# Reshaping a nanobody against a DUF1934 protein

The target was a DUF1934 domain-containing protein from Fructilactobacillus fructivorans, possibly a single domain of it.

Target sequence: MGKDSIRLTRAGDNHLELHFKPNETIEDLYRTPYGNLKIGAHTTSIKQSKDAQTGLEIIEINYELYTNGQKVGDYRVKLQFKC

Starting nanobody: QVQLQESGGGLVQAGGSLRLSCAASGTLSSYNSIGWYRQAPGKERELVAGILYDGRTAYADSVKSRFTISRDNAKNTVYLQMNSLKPEDTAVYYCAATLFSNLFYDYWGQGTQVTVSS

Structure prediction before any mutation:
């Protein structure tokens, strides 16, 4: 979890795998009903914490998103789960 | 907060036309895709038409050549022009979108009823 990689996947009509590895840009193919996109994620940080009131594990991934080599923006994904 | 508001549904006779609108919150540049789905009673929701951020479109075979999707970036609105309507097009039509900020989740509007009488 810390400095290693995290993969997020979506199956179905929109098929996507984003691979987050600290300080790396990793590209993948985003398959949509409208056509395919080359999607890149440059991971700037991965932070893990625990919510003391709920006991849930929290992972926050900060990254820059690219489509066809062009930066779209800076984004954060927050994952919450019970161990 | 993403908000999608559909309008333009109603009752129309077969062979007629309707234009649906989906007003999207924020700017359309935030959206990876916006499209229309429909669900008839007892059936699964199906993609009708959609438009990707770069302008590419897709249509269900059953609506090809009769329906046209378009967008107006100044109004942050996506349109579905429905021509030559058939009773089989009767359904609740939903606007749905995917944002660049979360490609793993789709946002849905409340739906608008389209009823095509014979």
């Amino acid at each position: 979890m810390g400095k290693d990689s995290i993969r997020l996947t979506r199956a179905g009509d929109n098929h996507l795998e984003l691979h987050f590895k600290p300080n790396e840009t990793i590209e993948d193919l985003y398959r949509t009903p409208y056509g395919n996109l080359k999607i890149g994620a440059h991971t700037t940080s991965i932070k893990q914490s625990k919510d003391a009131q709920t006991g849930l594990e929290i992972i926050e991934i900060n990254y820059e998103l690219y489509t066809n080599g062009q930066k779209v923006g800076d984004y954060r994904v927050k994952l919450q789960f019970k161990c | 907060q993403v908000q999608l508001q559909e309008s333009g549904g109603g009752l129309v006779q077969a062979g007629g036309s309707l234009r649906l609108s989906c007003a999207a919150s924020g700017t359309l540049s935030s959206y990876n895709s916006i499209g229309w789905y429909r669900q008839a009673p007892g059936k699964e929701r199906e993609l009708v038409a959609g438009i990707l951020y770069d302008g590419r479109t897709a249509y269900a075979d059953s609506v090809k050549s009769r329906f046209t999707i378009s967008r107006d970036n100044a109004k942050n609105t996506v349109y579905l022009q429905m021509n030559s309507l058939k009773p089989e097009d009767t359904a609740v039509y939903y606007c749905a979108a995917t944002l660049f900020s979360n490609l793993f989740y789709d946002y849905w509007g409340q739906g608008t009823q389209v009823t095509v009488s014979s």

The starting design laid CDR3 across the target's strands. Its Phe100, Leu103 and Phe104 covered a largely hydrophobic surface, while its Asp106 formed a salt bridge with target Arg10. CDR1, CDR2 and framework Leu47 gathered around the target's Pro33–Tyr34 loop and the adjoining strands. Numbering is sequential along each chain and follows no antibody scheme.

All structures and outcomes here were computed, and no nanobody was made or assayed. Each mutant was built on, and compared with, the best design so far, called the reference.

## Mutant 1: S33N+Y53F

This pair was predicted to be tolerated, leaving the reference unchanged. Binder Asn33 lay against target Tyr34 as serine had. Binder Phe53 stayed on target Leu37 and Thr67 but lacked tyrosine's hydrogen bond to Thr67, suggesting that the hydroxyl was dispensable.

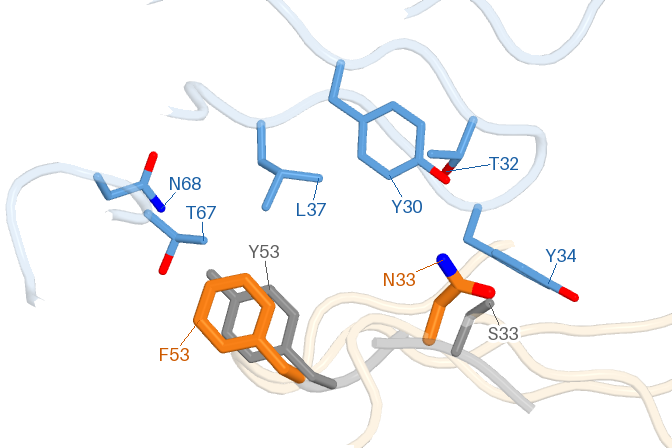
Y53F and S33N near target Tyr34, Leu37 and Thr67, with old side chains gray, new ones orange and target residues blue. The close-ups each come from a single predicted structure, whose polar contacts are dashed; some don't hold up in repeat predictions, and the text doesn't count them.

## Mutant 2: Y53L+F100Y

These mutations were predicted to be damaging and were dropped. The mutant could not be placed reliably on the target. Leucine removed the binder's ring from target Leu37 and Thr67, while Tyr100 added a hydroxyl to a ring that had lain against target Leu65, Val72 and Tyr75. Either could have been responsible.

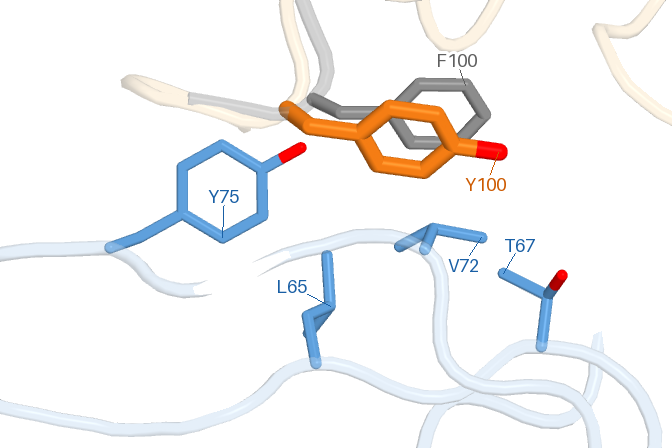
F100Y with target Leu65, Thr67, Val72 and Tyr75.

## Mutant 3: N32F+S33N

The prediction for this CDR1 pair was advantageous, and it became the reference. Binder Asn32 had only grazed target Tyr30 and Leu37, whereas phenylalanine settled against both and against Thr32. Binder Asn33 remained on target Tyr34, and binder Leu103 lost touch with target Ile39. Added nonpolar burial by the ring is a plausible explanation, although N32F was never tried alone.

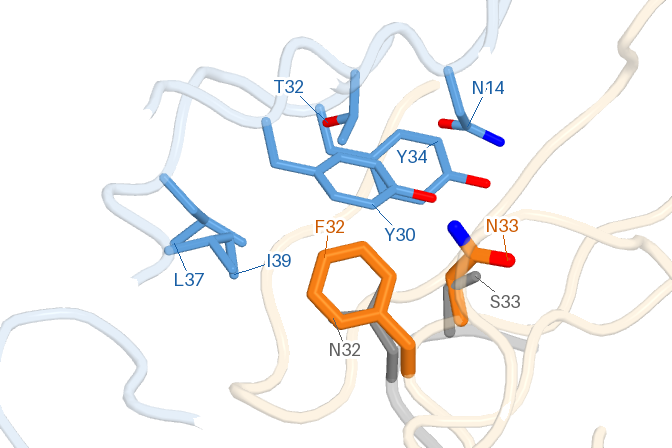
N32F and S33N among target Tyr30, Thr32, Tyr34 and Leu37.

## Mutant 4: G35V+S101Q

Together these were predicted to be severely damaging, and neither was kept. No dependable binding mode emerged. Binder Gly35 had just brushed target Tyr34, and binder Ser101 had rested on target Tyr75. Both replacements added bulk, so crowding is possible, but the cause could not be located.

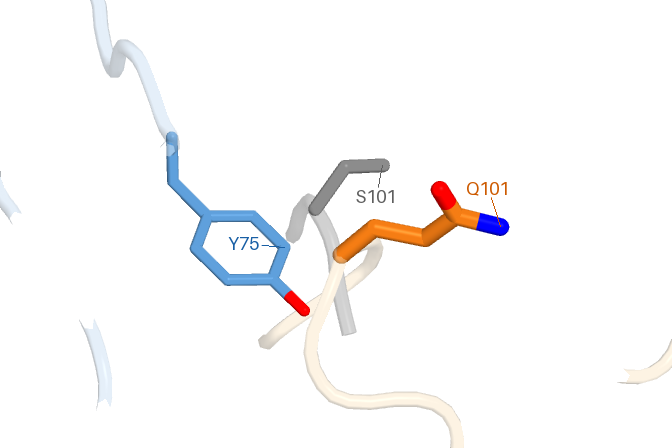
S101Q beside target Tyr75.

## Mutant 5: T98I+L99P

This CDR3 change was predicted to be advantageous, and both mutations were carried forward. Binder Ile98 leaned on target Arg10 and Asn14, which threonine had scarcely reached. Position 99 made no lasting target contact as leucine or proline, though proline may have stiffened the loop.

Elsewhere, binder Asn33 gained hydrogen bonds to target Asn14 and Tyr34, and framework Tyr37 gained one to Asn14, while binder Phe32 left target Tyr30. The pair appeared to reseat the interface around the target's Asn14 loop.

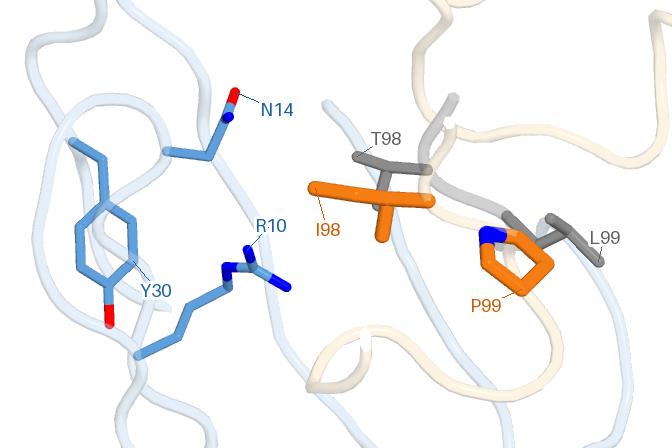
T98I and L99P near target Arg10, Asn14 and Tyr30.

## Mutant 6: L52M+S101V

Both were predicted to be tolerated in combination, with no gain to displace the reference. Binder Met52 took over leucine's contact with target Tyr34, and binder Val101 took over serine's with target Tyr75, as might be expected of nonpolar groups beside aromatic rings. Binder Asn33 lost its hydrogen bond to Tyr34, and binder Tyr53 left target Leu37, at little apparent net cost.

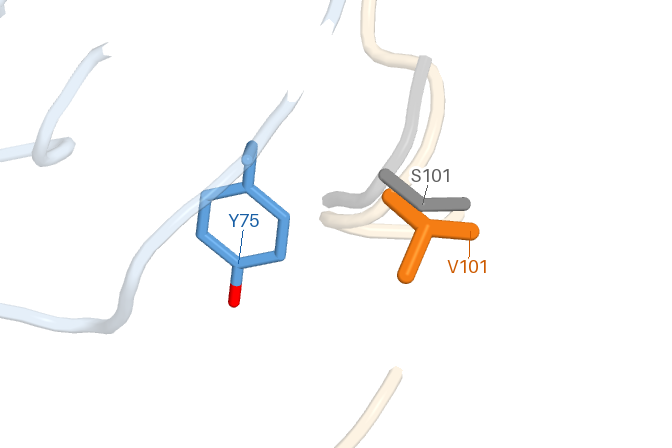
S101V beside target Tyr75.

## Mutant 7: N33F+A58M

The computed effect was strongly damaging, so the reference stood. Binder Phe33 could not make asparagine's hydrogen bonds to target Asn14 and Tyr34. Binder Met58 touched only target Tyr34, where alanine had also met Pro33.

CDR2 loosened too: Leu52 left target Tyr34, Tyr53 left target Leu37, and Arg56 lost its hydrogen bond to the backbone of target Asn36. New contacts from binder Phe32 and Leu47 did not compensate. The larger side chains may have pushed the target loop out of its seat.

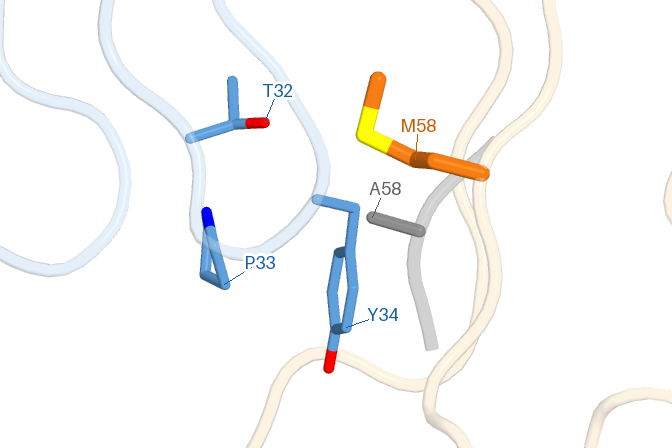
A58M with target Thr32, Pro33 and Tyr34.

## Mutant 8: R56Y+F100I

This mutant was discarded, its changes predicted to be highly damaging. Its position on the target was uncertain. It replaced both the binder arginine that had bonded to the target's Asn36 backbone and the flat ring spanning target Leu65, Val72 and Tyr75. Branched isoleucine might cover that patch poorly, but the two effects could not be separated.

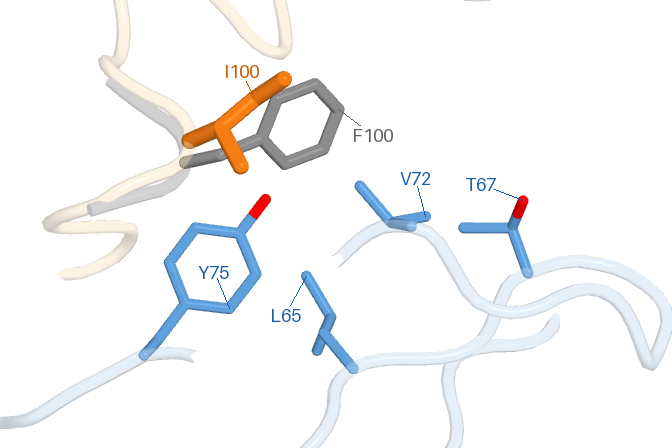
F100I with target Leu65, Thr67, Val72 and Tyr75.

## Mutant 9: L52G+Y105S

These truncations were predicted to be very damaging and were not retained. Binder Gly52 all but lost leucine's contact with target Tyr34. Binder Arg56 picked up contacts with that tyrosine, but the hydrogen bonds from binder Asn33 to Tyr34 and from binder Tyr37 to target Asn14 disappeared. Binder position 105 only skimmed target Arg10 in either form, so any cost there was probably indirect.

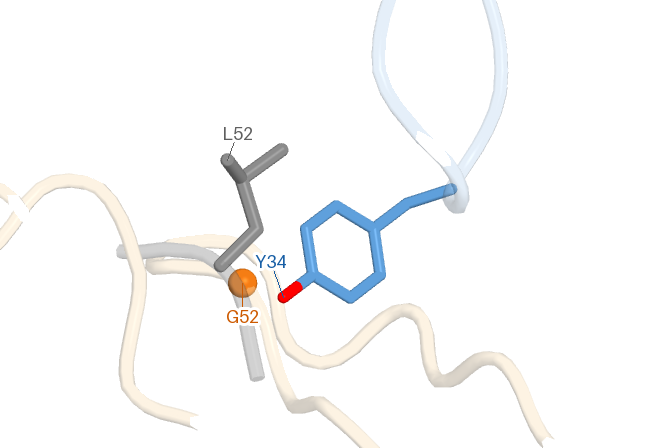
L52G beside target Tyr34.

## Mutant 10: N33D+Y53F

In the prediction this pair was tolerated, with no net change, and the reference stayed. Binder Asp33 lay against target Tyr34 and kept the hydrogen bond to it, but neither Asp33 nor binder Tyr37 bonded to target Asn14. Binder Phe53 again held target Leu37 and Thr67 without a hydroxyl. The bonds to Asn14 therefore seemed not to be essential.

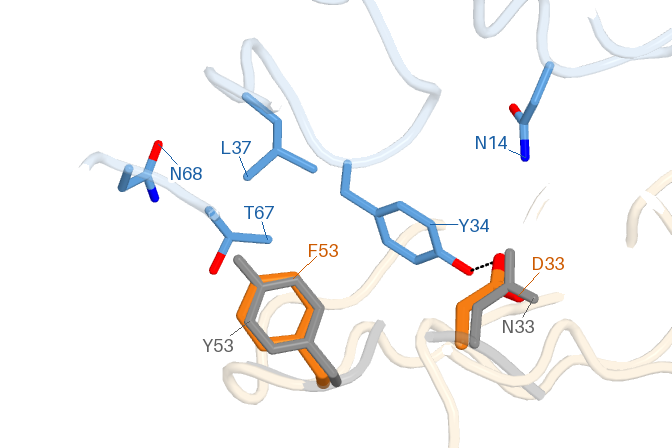
Y53F and N33D near target Asn14, Tyr34, Leu37 and Thr67.

## Mutant 11: G50Y+D106G

A heavily damaging effect was predicted, and the pair was set aside. The model settled on no trustworthy complex. Tyrosine put a large ring where binder Gly50 had lain close to target Tyr34, and removing binder Asp106 eliminated the partner for target Arg10's positive charge. A clash, the lost salt bridge or both could explain the result.

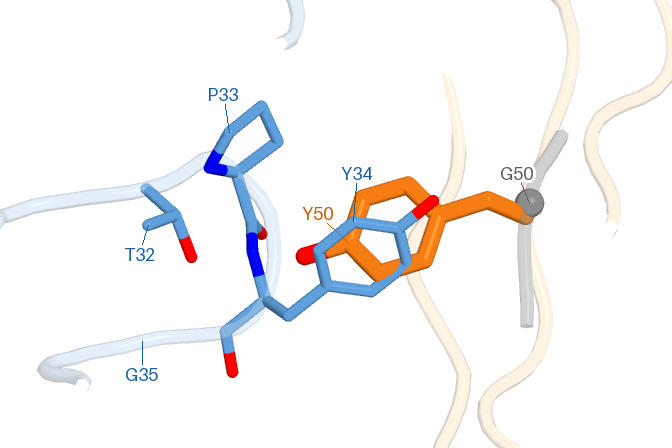
G50Y, laid onto the earlier design's pose, with target Thr32, Pro33, Tyr34 and Gly35.

## Mutant 12: Y31F+Y53F

Removing these two hydroxyls was predicted to be advantageous, giving a new reference. Binder residue 31 had no persistent target contact before or after. Binder Phe53 kept target Leu37 and Thr67 while giving up the hydrogen bond to Thr67. The contacts do not explain the gain. Y53F had appeared in unchanged outcomes with other partners, which hints at an indirect role for Phe31 without establishing it.

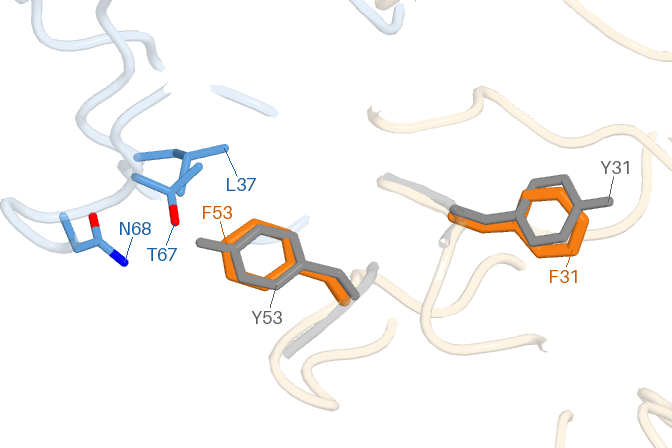
Y53F and Y31F, shown with target Leu37, Thr67 and Asn68.

## Mutant 13: F104S+Y105G

The pair was predicted to be severely damaging and went no further. No credible placement was found. Binder Phe104 had covered target Leu8, Thr9, Arg10, Leu16 and Leu18, a broad patch that a small polar serine could hardly fill. That is the likelier cause, though replacing the binder's peripheral Tyr105 with glycine may also have loosened CDR3.

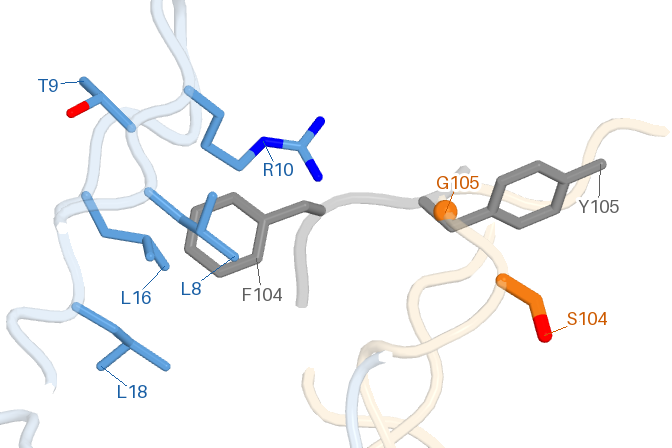
F104S and Y105G, laid onto the earlier design's pose, with target Leu8, Arg10, Leu16 and Leu18.

## Mutant 14: T57V+L103R

Predicted to be strongly damaging, these mutations left the reference in place. The binding mode became uncertain. Binder Thr57 had been marginal to target Tyr34, but binder Leu103 had nestled against target Leu16 and Leu65, its backbone bonded to target Arg10. Arginine would bring a positive charge into that greasy site, making it the more probable culprit.

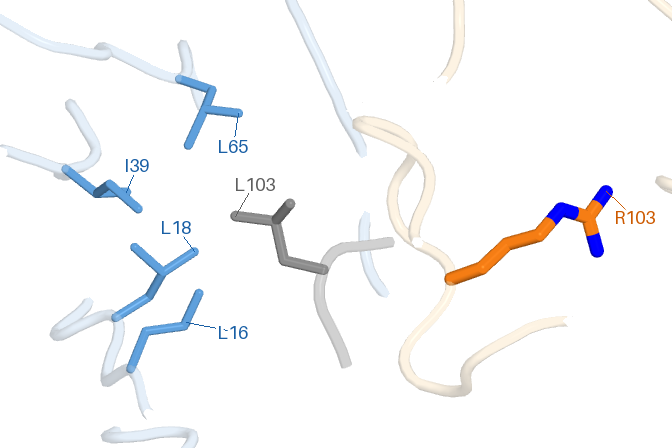
L103R, laid onto the earlier design's pose, among target Leu16, Leu18, Ile39 and Leu65.

## Mutant 15: L52V+F53L

This CDR2 pair was predicted to be very damaging and was rejected. Binder Val52 still reached target Tyr34, but binder Leu53 no longer engaged target Leu37 or Thr67. Binder Asn33 and Tyr37 lost their bonds to target Asn14, and binder Ala58 left target Pro33, despite some new CDR1 contacts. Together with mutant 2, this suggested that position 53 needed an aromatic ring's reach.

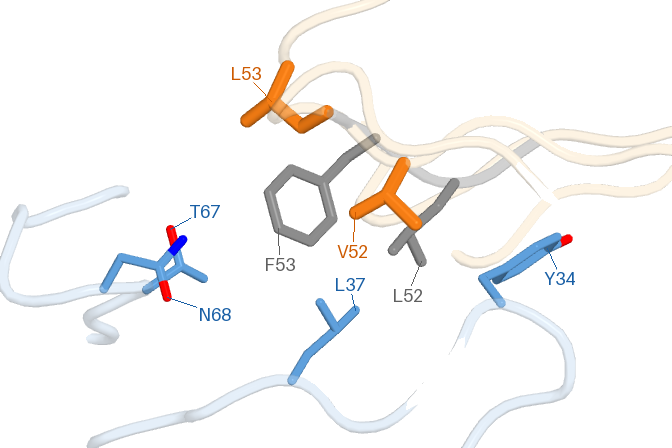
L52V and F53L with target Tyr34, Leu37 and Thr67.

## Mutant 16: R56P+S101T

Here the prediction was highly damaging, and neither mutation was adopted. Binder Pro56 lost arginine's hydrogen bond to the target's Asn36 backbone and only brushed target Tyr34. Binder Thr101 stayed on target Tyr75. Since similarly shaped valine had been tolerated at 101, suspicion falls on proline, through either the lost bond or a distorted CDR2.

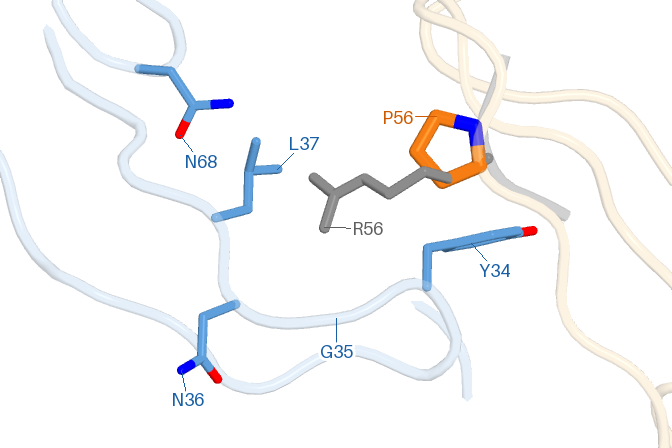
R56P beside target Tyr34, Gly35, Asn36 and Leu37.

## Mutant 17: F53Y+F104L

These changes were predicted to be damaging, and the reference held. Binder Tyr53 regained its hydrogen bond to target Thr67. Binder Leu104 kept target Leu8, Thr9 and Arg10 but fell short of Leu16 and Leu18. The reduced hydrophobic coverage probably mattered, although the restored hydroxyl may have contributed.

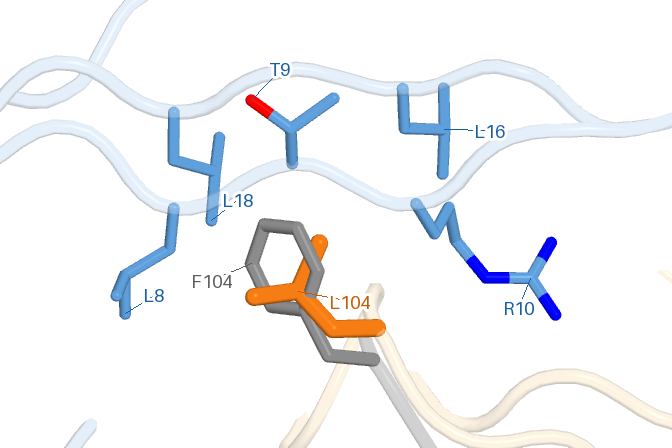
F104L with target Leu8, Thr9, Arg10, Leu16 and Leu18.

## The final design

The best design was mutant 12, carrying Y31F+N32F+S33N+Y53F+T98I+L99P relative to the start. It was predicted to be far better than the starting nanobody, with a confidently modelled interface.

Final sequence: QVQLQESGGGLVQAGGSLRLSCAASGTLSSFFNIGWYRQAPGKERELVAGILFDGRTAYADSVKSRFTISRDNAKNTVYLQMNSLKPEDTAVYYCAAIPFSNLFYDYWGQGTQVTVSS

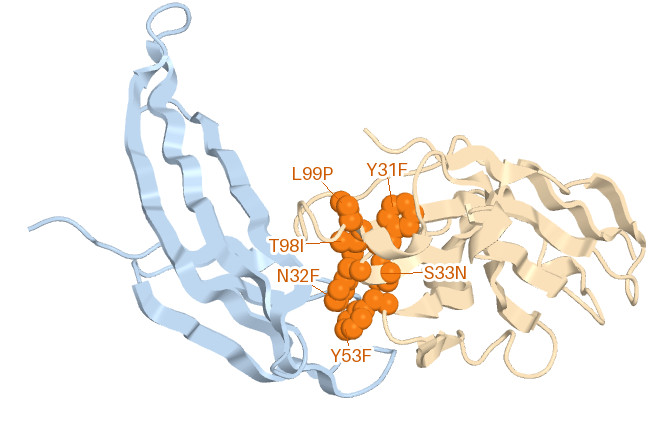
The final complex, with the target pale blue, the binder pale orange and side chains that differ from the start as orange spheres.

## What this target wants from a binder

The predictions favor broad hydrophobic coverage of the target's strands. In the final model, binder Phe104 covered the target's Leu8–Leu16–Leu18 patch, Leu103 met target Leu16 and Leu65, and Phe100 spanned target Leu65, Val72 and Tyr75. Binder Phe32 had settled on target Leu16, Leu37 and Ile39, with Phe53 on target Leu37 and Thr67. An aromatic ring appears to matter more at 53 than a hydroxyl does.

Around the target's loops, they favor a leucine-sized nonpolar group at binder position 52 against target Tyr34, a small polar residue at 33, and isoleucine at 98, introduced with Pro99, beside target Arg10 and Asn14. Binder Arg56 and Asp106 are worth keeping for their bonds to the target's Asn36 backbone and Arg10. Binder position 101 accepted serine or valine.

They disfavor shrinking the binder's aromatic anchors, changing Phe100, putting charge at 103, and adding bulk at Gly35, Gly50 or Ala58 near target Tyr34. Because every mutant carried a pair of mutations, these position-by-position preferences remain inferences.